# Editing a nanobody against a bacterial RRXRR domain-containing protein

How do you grip a surface that mixes greasy side chains, charges and exposed backbone? This site on a bacterial RRXRR domain-containing protein has all three, so a binder must cover the nonpolar parts without leaving buried polar groups unpaired. Here the binder is a 122-residue nanobody. Every structure and every effect on binding below is computed, not measured.

Target: MPARRLLVNTTKRRKPLDEAERQRIKIEIDQFYARRRRIQVRQKQREHAARIRYPAGILVGITSCHFKEQVCLWVLSIEPNRGVPFDEDYAICGIDATGGYTRSVAVSIKHGTRVELIP

Starting nanobody: QVQLQESGGGLVQAGGSLRLSCAVSGSTFSNLRMDWYRQAPGKQRELVASLSSGGSTYYADSVKGRFTITRDNAKNTVYLQMNSLKPEDTAVYYCHALEPDPDYPHINTMYWGQGTQVTVSS

Folding the sequences together gives this model.
């Protein structure tokens, strides 16, 4: 039978890194995780503040460059960032006031999203 | 529309394992974000785990390292594998789906299952 890896020779061998390069790579990895941790802390802080500012039962209007018109919803809960992307801080879950009271929605809040209380 | 049917709940000893299943119909399963929520008696419902359509996961801090959310696109089913269970995990577990709105890309319609009881005894 023909060799199972007939074309493996197209894979280039990695060259050994010198000690200075190893240290630079380690520093870059450590900096990446430190930055990621800082982002997560800020997202949790914004989520906590949103739970205070937007309690269940109030009406909010939400605007974004991605919306054709303001989205209005009765707040049910504030939910945490669901792991992606970095620009999502939290979600507002509520009952869609523009589509009647039978549809529940979750609206992602990120940079460029404006939330206002509707008296 | 979207219909969610949970199974796999029950009584289990502390330290044991349980796998919850949620069968999904009425939508293109691969487009949905799938969540597990739980609600213990006298407590507010909390998000436990989430799995995006792109395969990204989220876990509440209280379950990280013990619970795993997965999906099987061939069976249109999402799973919650729960290991090292504690009495504090006792709750009704709800399957939850987020279907993207075609007109509003950051808005998702929410659908709920009816819940399945998980009881972890000491």
């Amino acid at each position: 039978m023909p060799a199972r890896r007939l074309l493996v020779n197209t894979t280039k061998r990695r060259k050994p890194l010198d000690e200075a390069e190893r240290q630079r790579i380690k520093i870059e990895i450590d900096q990446f995780y430190a930055r990621r941790r800082r982002i997560q802390v800020r997202q949790k802080q914004r989520e906590h503040a949103a739970r205070i500012r937007y309690p269940a039962g109030i009406l909010v209007g939400i605007t974004s460059c991605h919306f054709k018109e303001q989205v209005c919803l009765w707040v049910l809960s504030i939910e945490p960032n669901r792991g992606v992307p970095f620009d999502e801080d939290y979600a507002i879950c509520g009952i869609d006031a523009t589509g009647g009271y039978t549809r529940s929605v979750a609206v992602s809040i990120k940079h460029g999203t404006r939330v206002e209380l509707i008296p | 529309q979207v219909q969610l049917q949970e199974s796999g709940g029950g009584l289990v000893q502390a330290g044991g394992s349980l796998r919850l299943s949620c069968a999904v119909s009425g939508s293109t399963f691969s487009n949905l974000r799938m969540d597990w929520y739980r609600q213990a008696p006298g407590k507010q419902r909390e998000l436990v785990a989430s799995l995006s359509s792109g395969g990204s996961t989220y876990y509440a801090d209280s379950v990280k390292g013990r619970f795993t959310i997965t999906r099987d696109n061939a069976k249109n089913t999402v799973y919650l594998q729960m290991n090292s269970l504690k009495p504090e995990d006792t709750a009704v577990y709800y399957c939850h789906a987020l279907e993207p709105d075609p007109d509003y890309p950051h808005i998702n319609t929410m659908y709920w299952g009816q819940g399945t009881q998980v009881t972890v005894s000491s």

Numbering is sequential along each chain, rather than by an antibody scheme. Each mutant is built on the running best, initially the starting nanobody, whose third binding loop (CDR3) pairs backbone to backbone with a target strand.

## p.Arg33Thr, p.Leu98Thr and p.Tyr104His

How is binding expected to change with these three edits? It is likely impaired, and no reliable pose emerges. Binder Arg33 and Leu98 only graze the target, whereas Tyr104 rests against target Phe67 and Val71 and hydrogen-bonds to Glu69. The smaller histidine may fit less well, but the edits cannot be separated.

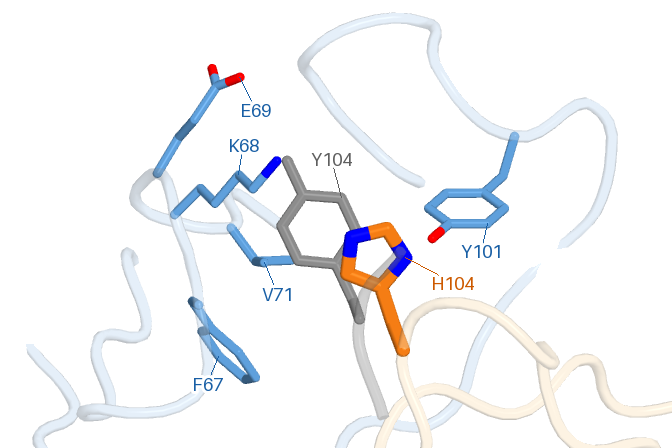
The p.Tyr104His edit, with the old side chain gray, the new one orange, and target residues including Phe67, Glu69 and Val71 blue. Each close-up shows one of several predicted models, with close polar atoms joined by dashes; the discussion ignores those that don't recur across predictions.

## p.Ile107Trp

Does the nanobody bind better with p.Ile107Trp? No, it is predicted to bind worse. The isoleucine nestles among target Phe67, Val71, Val105 and Val107, while the mutant cannot be placed with confidence. Tryptophan is probably too bulky for this hydrophobic patch.

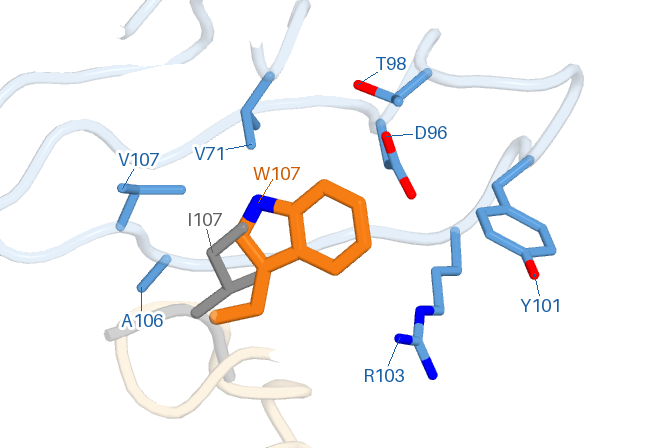
The p.Ile107Trp edit near target Val71, Tyr101 and Val107.

## p.Thr28Ile, p.Leu98Arg and p.His106Tyr

What happens with these edits together? Predicted binding increases, and all three are carried forward. In CDR3, Arg98 hydrogen-bonds to target Asn81 and the Pro80 backbone, which leucine's side chain cannot do. Binder Tyr106 keeps histidine's contacts with target His66, Ser108 and Lys110, and its larger ring adds packing against Glu88 and Ser108.

Binder position 28 makes no lasting contact either way, and Tyr104 loses its bond to target Glu69. The CDR3 edits plausibly contribute, though neither is isolated here.

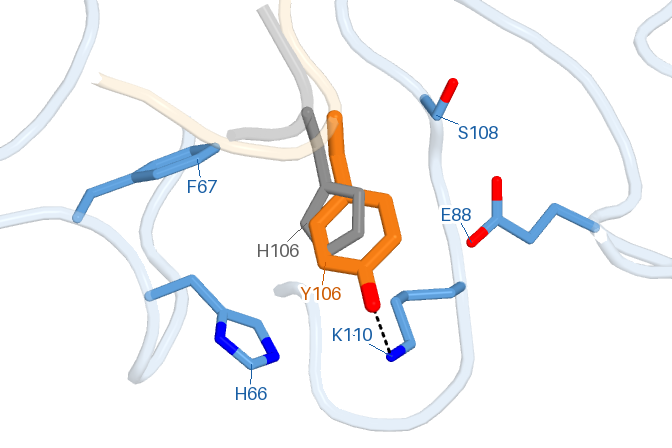
The p.His106Tyr edit among target His66, Glu88, Ser108 and Lys110.

## p.Ser56Gly

What should we expect from p.Ser56Gly? Modelled binding is comparable to the running best, so serine stays. This CDR2 residue only brushes target Gly83, and glycine makes no steady contact, so there seems little to lose.

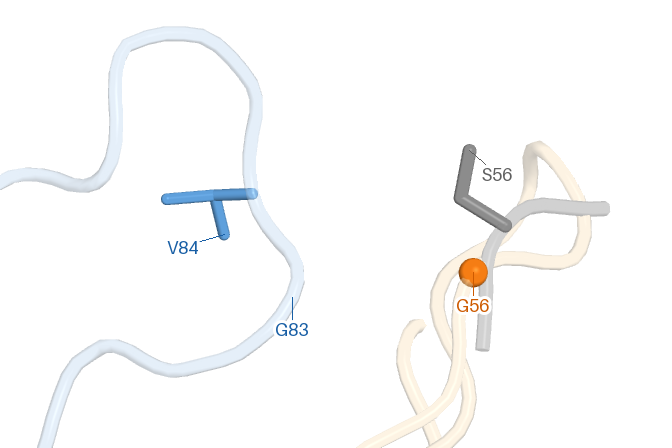
The p.Ser56Gly edit beside target Gly83 and Val84.

## p.Arg98Ser

Does p.Arg98Ser improve binding? No, the prediction is worse, with an uncertain pose. Serine is probably too short to replace arginine's hydrogen bonds to target Pro80 and Asn81.

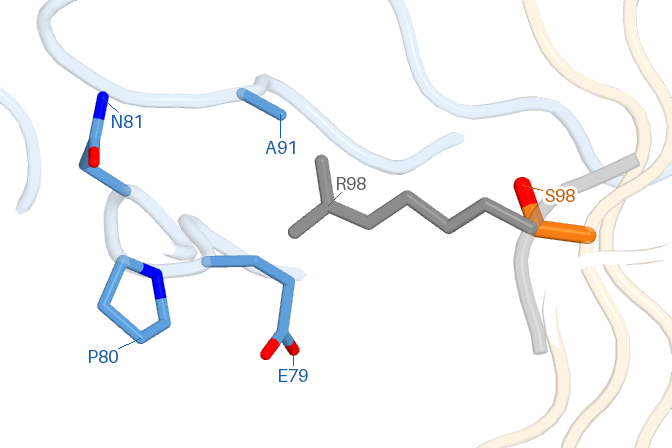
The p.Arg98Ser edit near target Glu79, Pro80 and Asn81.

## p.Arg98Gly

What happens with p.Arg98Gly? Predicted binding falls sharply, and no dependable pose results. Glycine has no side chain to reach target Pro80 and Asn81, and its flexibility may also loosen the base of CDR3.

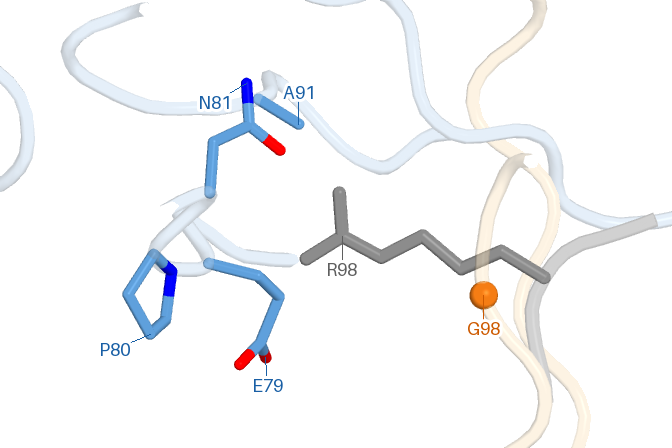
The p.Arg98Gly mutant laid onto the earlier design's pose, with target Glu79, Pro80 and Asn81.

## p.Asn108Tyr

How is p.Asn108Tyr expected to compare with the running best? Binding is likely improved, and the edit is kept. Both residues make the same backbone hydrogen bond from CDR3 to target Ala106, so local contacts do not explain the gain. Elsewhere, binder Asp61 forms a salt bridge with target Lys44.

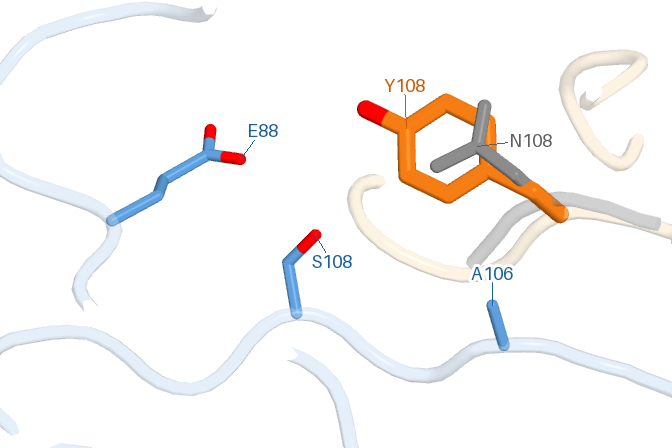
The p.Asn108Tyr edit beside target Glu88, Ala106 and Ser108.

## p.Tyr108Val

Is binding better with p.Tyr108Val? No, it is computed to be worse. Valine keeps the backbone bond and even packs against target Ala106, but the nanobody's framework residues Tyr37 and Arg45 lose hold of target Glu79. Those distant losses may outweigh the local gain.

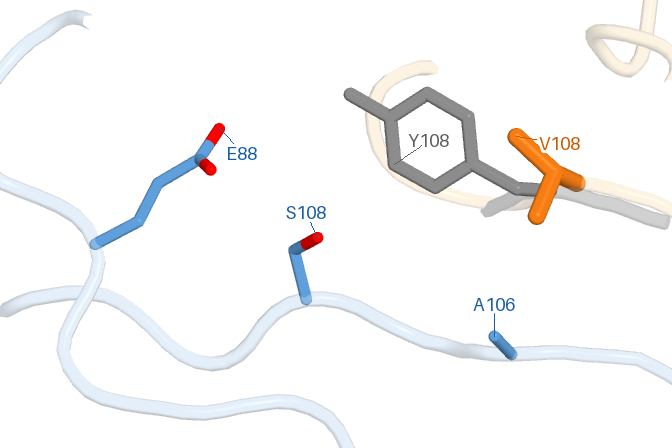
The p.Tyr108Val edit beside target Glu88, Ala106 and Ser108.

## p.Tyr106Glu

What does p.Tyr106Glu do? Predicted binding decreases greatly. Glutamate forms a salt bridge with target Lys110 but gives up the ring's packing against His66, Glu88 and Ser108. The pose shifts, and salt bridges to target Glu79 and Lys44 disappear. A matching charge seems a poor substitute for aromatic surface here.

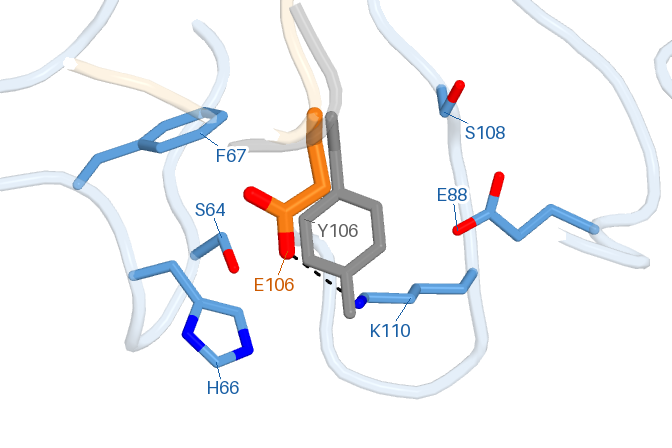
The p.Tyr106Glu edit among target His66, Glu88 and Lys110.

## p.Arg33His

What is the expected outcome of p.Arg33His? Binding is likely comparable, and arginine stays. This CDR1 residue loses its hydrogen bond to the target's Pro80 backbone, and binder Arg98 loses its bonds too, suggesting those are not indispensable. New contacts from binder Tyr37 to target Arg82, and binder Tyr58 to target Pro80, may compensate.

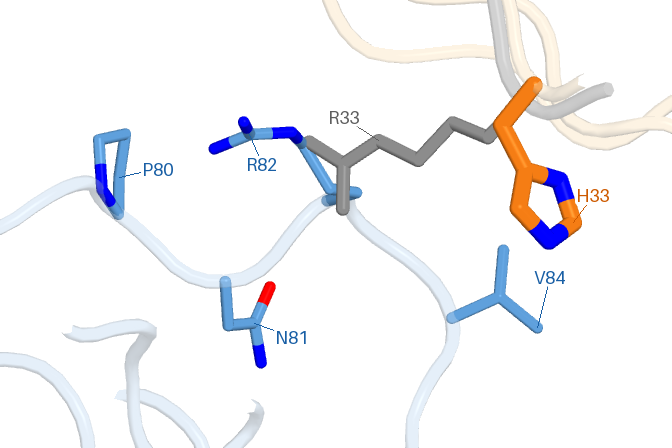
The p.Arg33His edit near target Pro80, Asn81 and Arg82.

## p.Ser50Ile

Does the nanobody bind better with p.Ser50Ile? Yes, it is predicted to bind far better, and becomes the running best. In CDR2, serine scarcely reaches target Arg82, whereas isoleucine packs against Val84. Binder Arg33 also gains a hydrogen bond to that valine's backbone, and binder Thr57 a backbone bond to target Arg36. The hydrophobic pairing may settle the target loop against the nanobody.

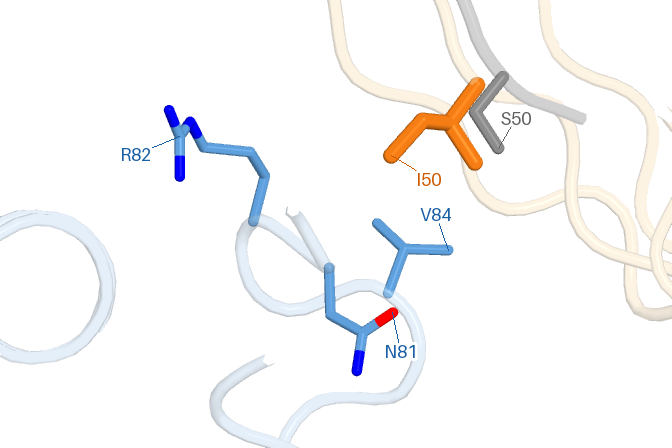
The p.Ser50Ile edit near target Asn81, Arg82 and Val84.

## p.Leu32Tyr

What happens with p.Leu32Tyr? Predicted binding stays put, and leucine is retained. A few contacts shuffle elsewhere, but neither side chain at this CDR1 position steadily engages the target.

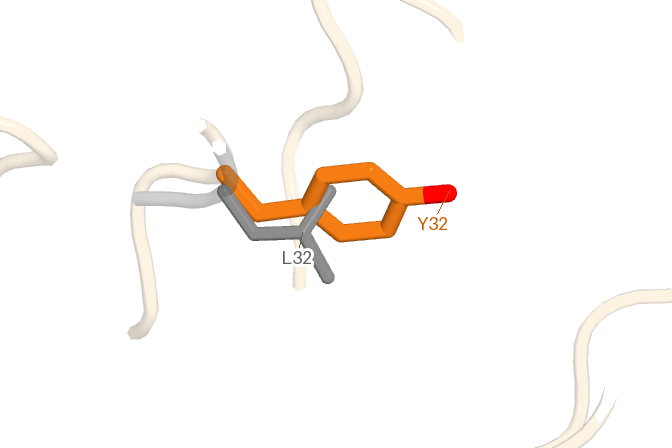
The p.Leu32Tyr edit, with no target residue close enough to draw.

## p.Tyr106Gly, p.Thr109Asn and p.Met110Glu

How are these CDR3 edits expected to fare? Binding is likely much impaired. Glycine keeps only the backbone bond to target Ser108, while asparagine adds a hydrogen bond to target Arg103. Glutamate bonds to target Ser104 but loses methionine's packing against Glu79 and Cys93, and the pose moves. Lost packing is a plausible cause, though no single edit can be blamed.

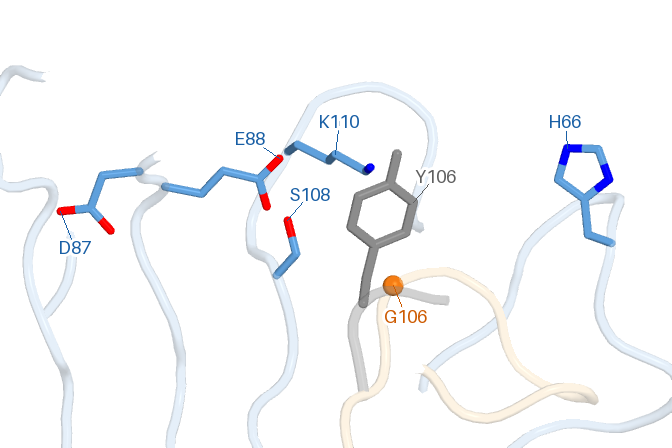
The p.Tyr106Gly edit among target His66, Glu88, Ser108 and Lys110.

## p.Thr109Asn

Does p.Thr109Asn alone help? No, modelled binding is worse. Threonine only skims target Ser104, and asparagine again bonds to target Arg103. Binder Thr57 loses its bond to target Arg36, but other contacts appear, leaving the decline without a clear explanation.

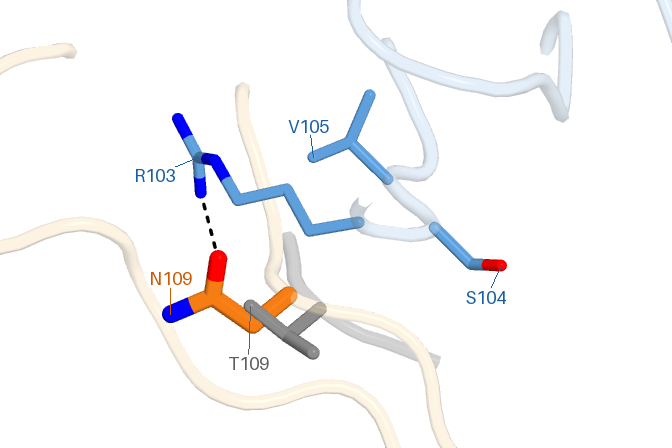
The p.Thr109Asn edit beside target Arg103, Ser104 and Val105.

## p.Tyr58Glu, p.Ile107Leu and p.Tyr108Leu

What happens when these edits are combined? Predicted binding drops steeply. In CDR2, glutamate trades tyrosine's packing against target Arg82 for a hydrogen bond to the Gly83 backbone. Binder Leu107 touches the target's valines but not Phe67, and Leu108 lacks the bond that Tyr108 now makes to target Glu88. Binder Arg33 also loses its hydrogen bonds. Any of these changes could contribute.

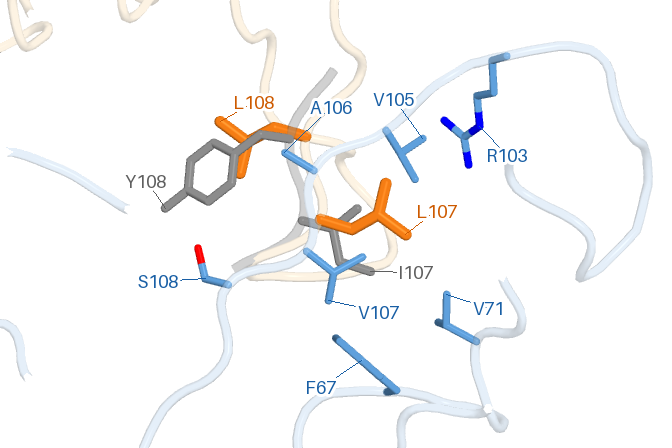
The p.Ile107Leu and p.Tyr108Leu edits near target Phe67, Val71, Val105 and Val107.

## The final design

The best design overall is the p.Ser50Ile mutant, which also carries p.Thr28Ile, p.Leu98Arg, p.His106Tyr and p.Asn108Tyr. It is predicted to bind far better than the starting nanobody, with a confidently modelled interface.

Final nanobody: QVQLQESGGGLVQAGGSLRLSCAVSGSIFSNLRMDWYRQAPGKQRELVAILSSGGSTYYADSVKGRFTITRDNAKNTVYLQMNSLKPEDTAVYYCHAREPDPDYPYIYTMYWGQGTQVTVSS

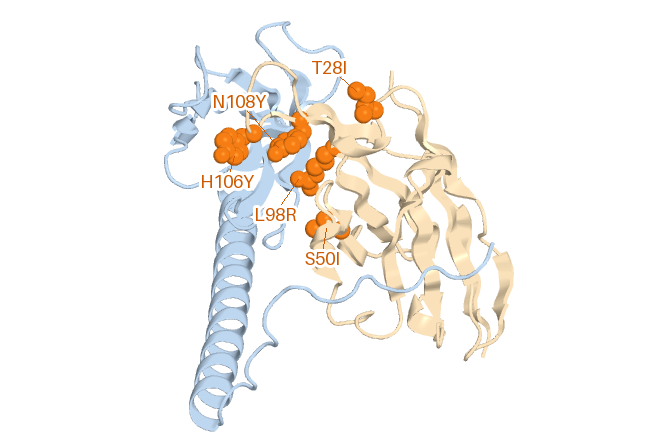
The final complex, with the target pale blue, the nanobody pale orange and side chains that differ from the start as orange spheres.

## What this target wants

The predictions favor a CDR3 that pairs its backbone with target Ala106 and Ser108 and covers the surrounding surface. On the binder, that means tyrosines at 106 and 108, and isoleucine rather than bulky tryptophan at 107. Met110 adds packing, though it is never tested alone.

They also favor a second hold, on the target loop from Pro80 to Val84. The binder does best with a long, hydrogen-bonding arginine at 98 and a hydrophobic isoleucine at 50, supported by Arg33 and Tyr58, while framework Tyr37 and Arg45 engage target Glu79. The edits tried singly at binder positions 32, 33 and 56 make little predicted difference.

The predictions argue against serine or glycine at binder position 98, glutamate at 106, valine at 108 and asparagine at 109. Several of these gain a local contact and still fare worse, so a new hydrogen bond or salt bridge needs weighing against what the whole interface gives up.